# Fitting a nanobody to a SWIRM domain

How can a binder cover a hydrophobic patch while accommodating the charged side chains around it? That is the problem posed by this largely helical site on the SWIRM domain of possible lysine-specific histone demethylase 1 from Drosophila melanogaster.

Target: QEGAVFQSRLPFNKMTPNEEACFPDISRSGILGHRVFLNIRNSLLHMWVDNPKIQLSFEIALKNLPPPFDSEPSLVRRVHSFLERHGFINFGIFKRLKPI

Starting nanobody: EVQLVESGGGLVQPGGSLRLSCAASGRLSRFFLLAWYRQAPGKGRELVAGIDFLGETFYADSVKGRFTISRDNAKNTLYLQMNSLRPEDTAVYYCAASNLRGGDFDPGDLSNVDYWGQGTLVTVSS

Predicted starting complex, target first:
Amino acid sequence: QEGAVFQSRLPFNKMTPNEEACFPDISRSGILGHRVFLNIRNSLLHMWVDNPKIQLSFEIALKNLPPPFDSEPSLVRRVHSFLERHGFINFGIFKRLKPI
Amino acid sequence: EVQLVESGGGLVQPGGSLRLSCAASGRLSRFFLLAWYRQAPGKGRELVAGIDFLGETFYADSVKGRFTISRDNAKNTLYLQMNSLRPEDTAVYYCAASNLRGGDFDPGDLSNVDYWGQGTLVTVSS
Repeated sequence: QEGAVFQSRLPFNKMTPNEEACFPDISRSGILGHRVFLNIRNSLLHMWVDNPKIQLSFEIALKNLPPPFDSEPSLVRRVHSFLERHGFINFGIFKRLKPI
Repeated sequence: EVQLVESGGGLVQPGGSLRLSCAASGRLSRFFLLAWYRQAPGKGRELVAGIDFLGETFYADSVKGRFTISRDNAKNTLYLQMNSLRPEDTAVYYCAASNLRGGDFDPGDLSNVDYWGQGTLVTVSS
């Protein structure tokens, strides 16, 4: 029930401790790896916020990312799964329906 | 499979200028990092300049202020403008393209380069 307001407050230009723990390979990399992660993460958050009534699937997310991200679908899938699992995207579309 | 082909190398006097070009068989926009490296006789291959997918550039200290990396996505070409050339700039210059590798993304680590060009010789002598 915490809305997108809390989850959309991820720092724009820094990885959080939880992100570093889930992407230890990225947290060990140089500034270019961090910029790649943040660009993907912020782009997916933006896509979700722009259309919060429709599931942002991995396939749609990848299709709407510009090159070079279509060359690294594995990383995009990892970031999408992280955001979805932690409730940053795709929340509220699967509300439980009450019996009629 | 991507092929990278350098051109523009040659003999130039100290203080002169050259512009290197790198043409690609595939789209250069697919790569996270494009770079120029060089290898002088008897030395290791070293980074000269790079440009990332956001257009941010970086340079070896020895070439800052003299060399400019750029790319033209419409022409699918990477460039290196070399000004104020010195004899120590004599080397074979290589175009390079890299994708992101999980956990190991350092332009100084040559194993991170996915594609190399054949090289173009630049000789700076009087």

All structures and outcomes here are computed, and experiments might disagree. Nanobody numbering is sequential.

Initially, binder F32 in CDR1 and F53 in CDR2 cover target V36, P68 and F69, while binder D52 forms a salt bridge with target R35. From CDR3, L100 meets target V36 and F105 meets target L32. Each design mutates the template, meaning the best binder so far.

1. Would S29M/G103Y make a stronger or weaker candidate for binding? Result: far weaker, by prediction. Binder S29 originally grazes target P67 and P68, and binder G103 grazes target D25. The mutant has no reliable modelled placement. Either larger side chain might crowd the interface, but their effects cannot be separated.

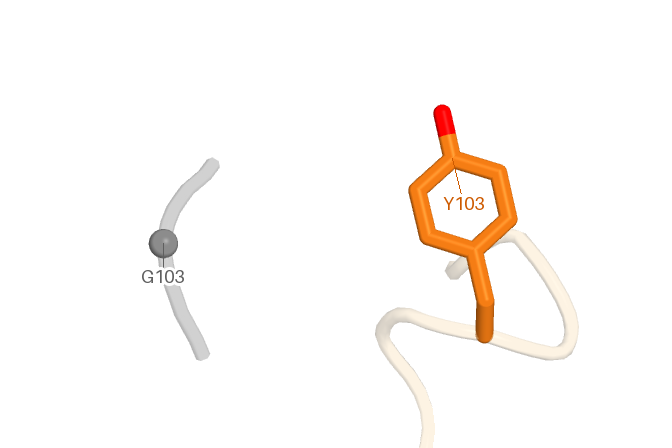
G103Y, with the old binder overlaid on the new pose, old residue gray and new orange, and no target residue (otherwise blue) close enough to draw. Throughout, dashed lines are the polar contacts of just the one model drawn; the discussion ignores those that don't recur across predictions.

2. Does F31M/F105L improve on the template's affinity? Result: no, predicted affinity is probably poorer. Binder position 31 still skims target P68, and leucine at 105 still meets target L32. Binder R30 gains polar bonds to target D70 and S71, but binder F53 loses target L32 and binder E56 loses target R35. The lost packing may outweigh those bonds.

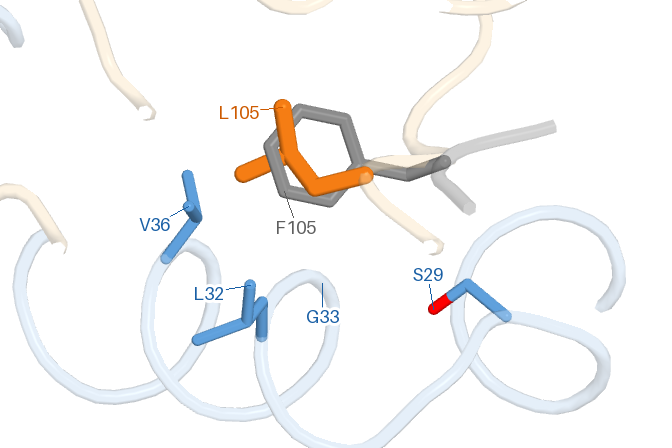
F105L beside target S29, L32, G33 and V36.

3. Would the nanobody bind better or worse after F32I/D104T? Result: slightly better in the model, so this becomes the template. Isoleucine keeps target V36 and P68, trading F69 and E72 for L32. Threonine brushes target D25 and S29, where aspartate has no lasting contact, and the CDR3 backbone gains hydrogen bonds to target E72 and R78. Removing a negative charge near D25 may help, though neither mutation is tested alone.

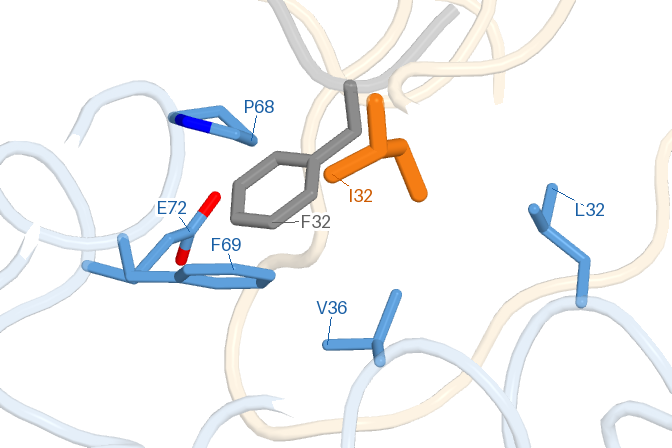
F32I among target L32, V36, P68, F69 and E72.

4. Is F31I/I32P a stronger or weaker candidate? Result: probably weaker, as computed. Binder position 31 loses its faint contact with target P68. Proline at 32 retains P68 but gives up target L32 and V36, suggesting that its short, constrained ring covers the patch less well.

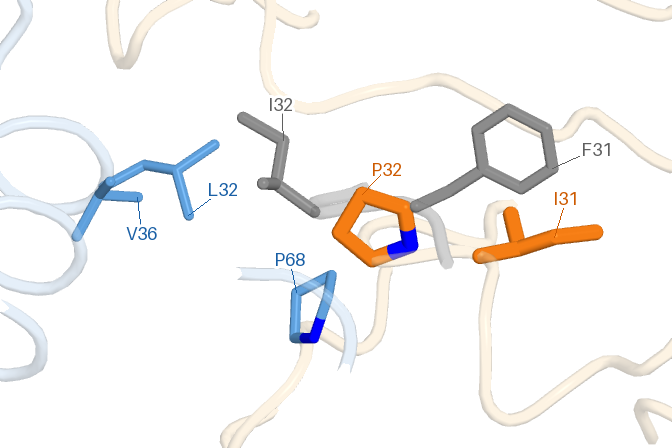
F31I/I32P near target L32, V36 and P68.

5. Does F31I/F53V give better affinity? Result: no, poorer affinity is predicted. Binder F53 spans target L32, R35, V36, N39, P68 and F69, whereas valine reaches only P68 and F69. Binder position 31 remains marginal, so losing the broad aromatic ring is the likelier cause.

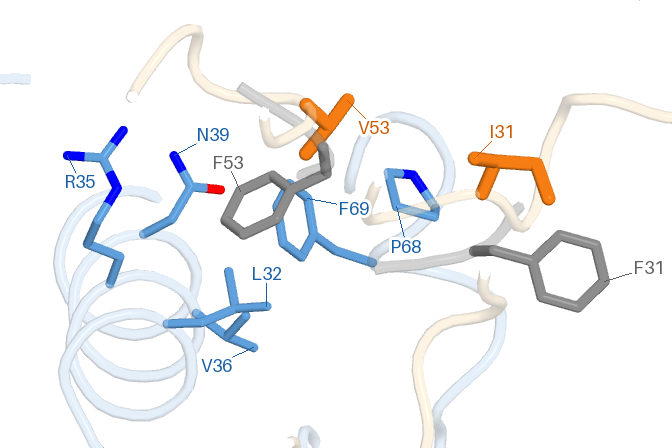
F31I/F53V with target L32, R35, V36, N39, P68 and F69.

6. Would binding be better or worse after S29V/I32F/F105Q? Result: far worse, the model suggests. In the template, binder I32 and F105 both rest against target L32, while binder S29 lies at the edge. No dependable pose emerges for the mutant. Polar glutamine may suit that hydrophobic contact poorly, but any of the mutations could contribute.

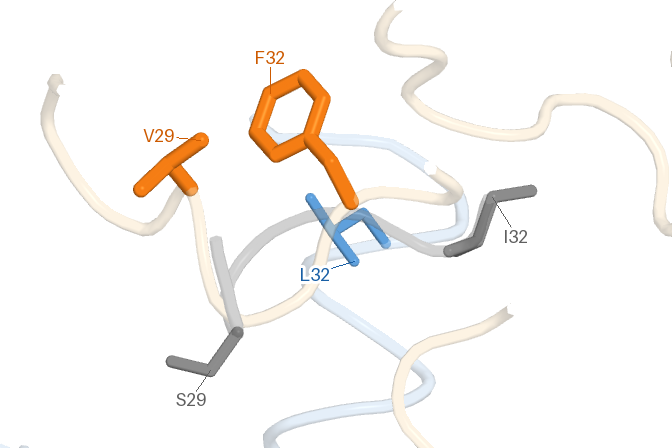
S29V/I32F near target L32, with the old binder overlaid on the new pose.

7. Would L100Q/G103I/F105L be a stronger or weaker candidate? Result: weaker, by prediction. Glutamine exchanges target V36 for L75, while leucine at 105 touches target L32 and V36. Isoleucine meets target D25 but lacks glycine's backbone hydrogen bond to target S29, and binder G102 loses its bond to target R78. A less favorable CDR3 shape could be responsible.

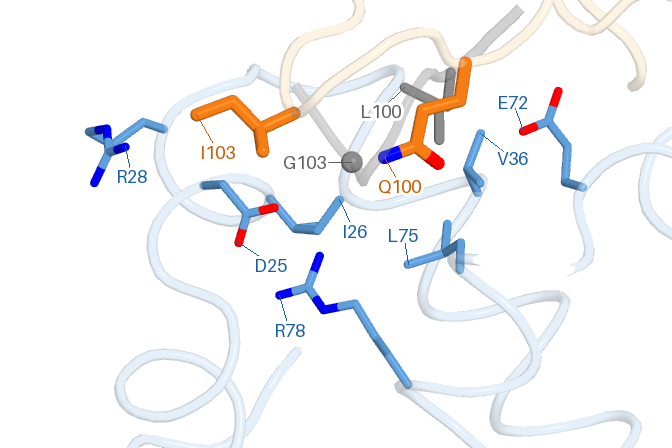
L100Q/G103I with target D25, V36, E72, L75 and R78.

8. Does L100I/G103I raise affinity? Result: no, predicted affinity is about equal, and the template stays. CDR3 loses backbone hydrogen bonds to target S29, E72 and R78. However, binder I100 keeps target V36 and adds I26, while binder T104 settles against target R28 and S29. The new packing plausibly compensates.

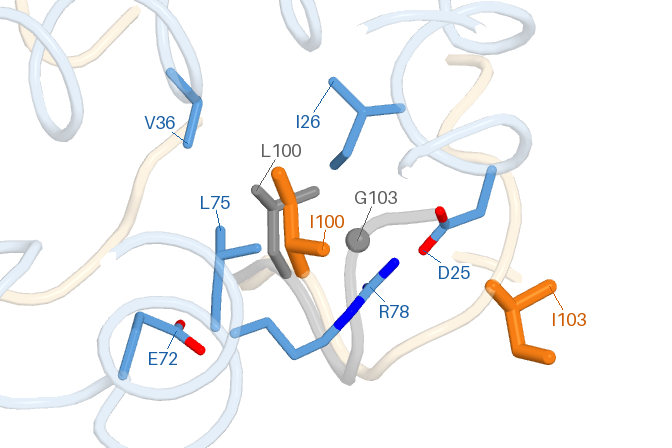
L100I/G103I with target D25, I26, V36, E72 and R78.

9. Would the nanobody bind better or worse with I32F/D52S/E56D? Result: far worse, as modelled. In the template, binder I32 sits on the hydrophobic patch, and binder D52 and E56 engage target R35. Serine cannot keep D52's salt bridge, and aspartate has less reach than glutamate. Without a trustworthy mutant pose, these explanations remain tentative.

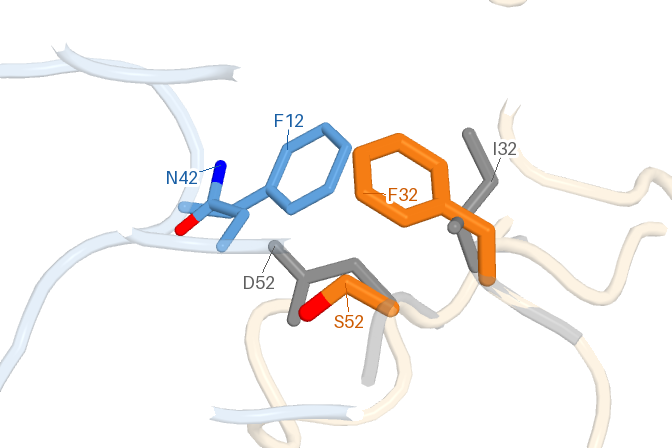
I32F/D52S near target F12 and N42, with the old binder overlaid on the new pose.

10. Is G103K/T104R a stronger or weaker candidate? Result: slightly weaker, by prediction. Lysine lies against target D25 but forfeits the backbone bond to target S29, and arginine, like threonine, only skims both. Neither forms a salt bridge. Binder I32 and L33 also lose target L32, and I32 loses target V36, which may explain the decline.

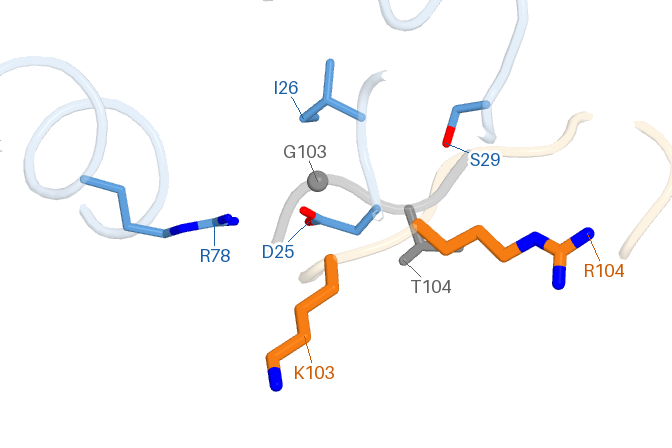
G103K/T104R beside target D25, I26, S29 and R78.

11. Does R30N/L100P improve affinity? Result: no, computed affinity is about equal, so neither mutation is kept. Binder position 30 stays peripheral. Proline contacts target P68 and E72, giving up target V36 and the backbone bond to E72. Binder F105 picks up target V36 and L75, perhaps offsetting packing lost by binder I32.

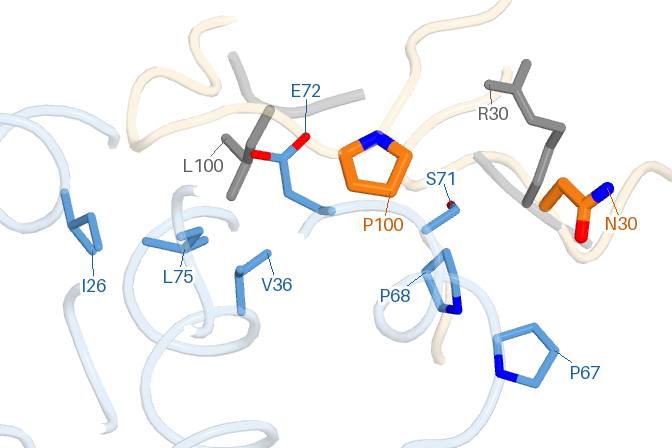
R30N/L100P with target V36, P67, P68, S71 and E72.

12. Would binding be better or worse after R30N/L54M/S98L? Result: slightly better in the model, making this the template. Asparagine hydrogen-bonds to target S71, which arginine only grazes. Methionine preserves contact with target R35, and binder position 98 still has no stable target partner. Binder F105 gains packing against target I26 and S29, although CDR3 loses backbone bonds to target E72 and R78. No single mutation can be credited.

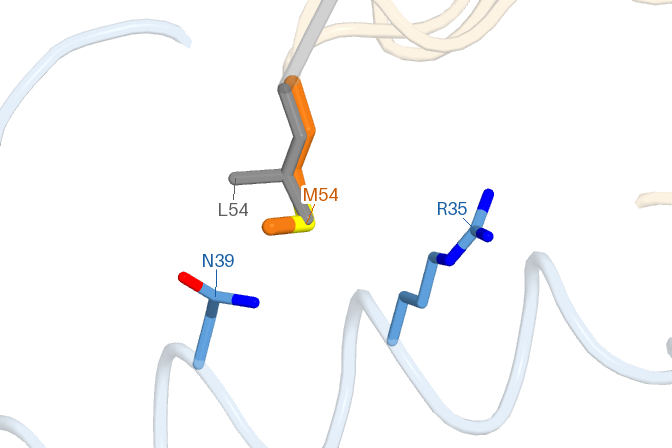
L54M beside target R35 and N39.

13. Would S29Y/I32S make a stronger or weaker candidate? Result: far weaker, by prediction. The template's I32 covers target L32, V36 and P68, and its S29 brushes target P67 and P68. The mutant cannot be placed with confidence. Small, polar serine may leave the patch uncovered, or tyrosine may crowd the prolines.

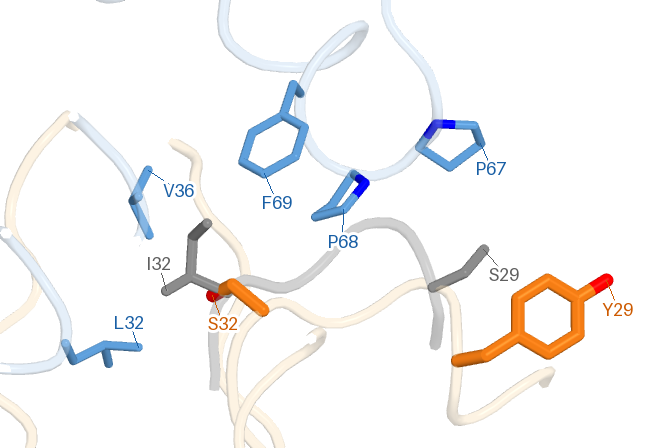
S29Y/I32S near target L32, V36, P67 and P68, with the old binder overlaid on the new pose.

14. Does T57A/N99S give better affinity than the template has? Result: yes, predicted affinity is far better, and both mutations are kept. Binder position 57 has no persistent target contact before or after, and serine drops asparagine's light touch on target E72. Binder R101 now lies against E72, while binder D52 and L100 lose target L32 and V36, respectively. These contacts do not explain so large a gain.

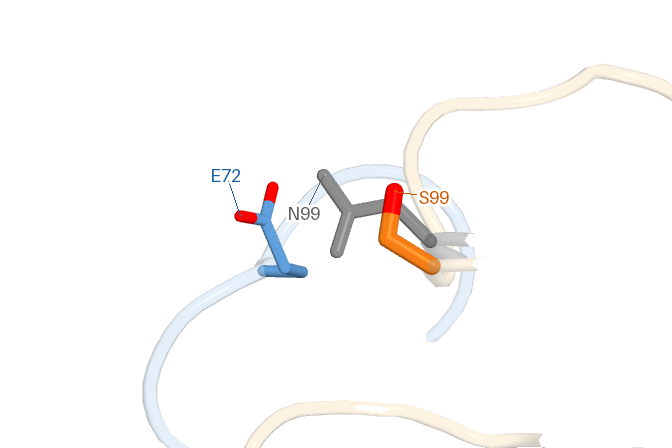
N99S near target E72.

The best design overall carries R30N/F32I/L54M/T57A/S98L/N99S/D104T. It is predicted to bind far better than the starting nanobody, with moderate confidence in its interface.

Final sequence: EVQLVESGGGLVQPGGSLRLSCAASGRLSNFILLAWYRQAPGKGRELVAGIDFMGEAFYADSVKGRFTISRDNAKNTLYLQMNSLRPEDTAVYYCAALSLRGGTFDPGDLSNVDYWGQGTLVTVSS

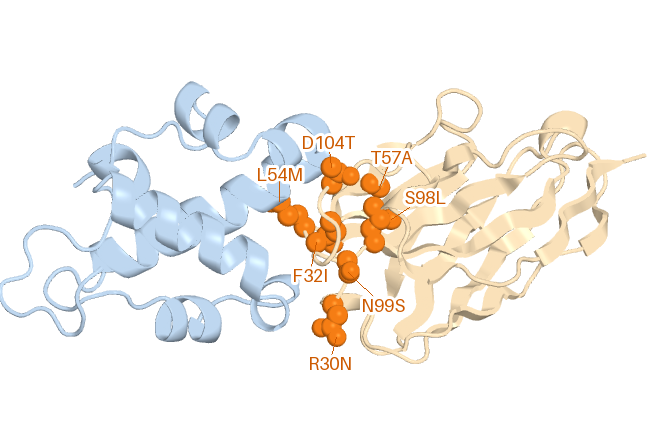
The final complex, with the target pale blue, the binder pale orange and mutated side chains as orange spheres.

For this target, the predictions favor a hydrophobic center: branched aliphatic I32 and aromatic F53 on the binder cover target L32, V36 and P68, supported by binder L33 and F105. Around it, they favor complementary charges, pairing binder D52 with target R35 and binder R101 with target E72. Binder position 100 appears to tolerate other nonpolar residues.

They disfavor enlarging binder S29, putting proline or serine at 32, shrinking F53, replacing the F105 ring, neutralizing D52, or adding positive charge at 103 and 104. Each caution is an inference from mutations made in combination.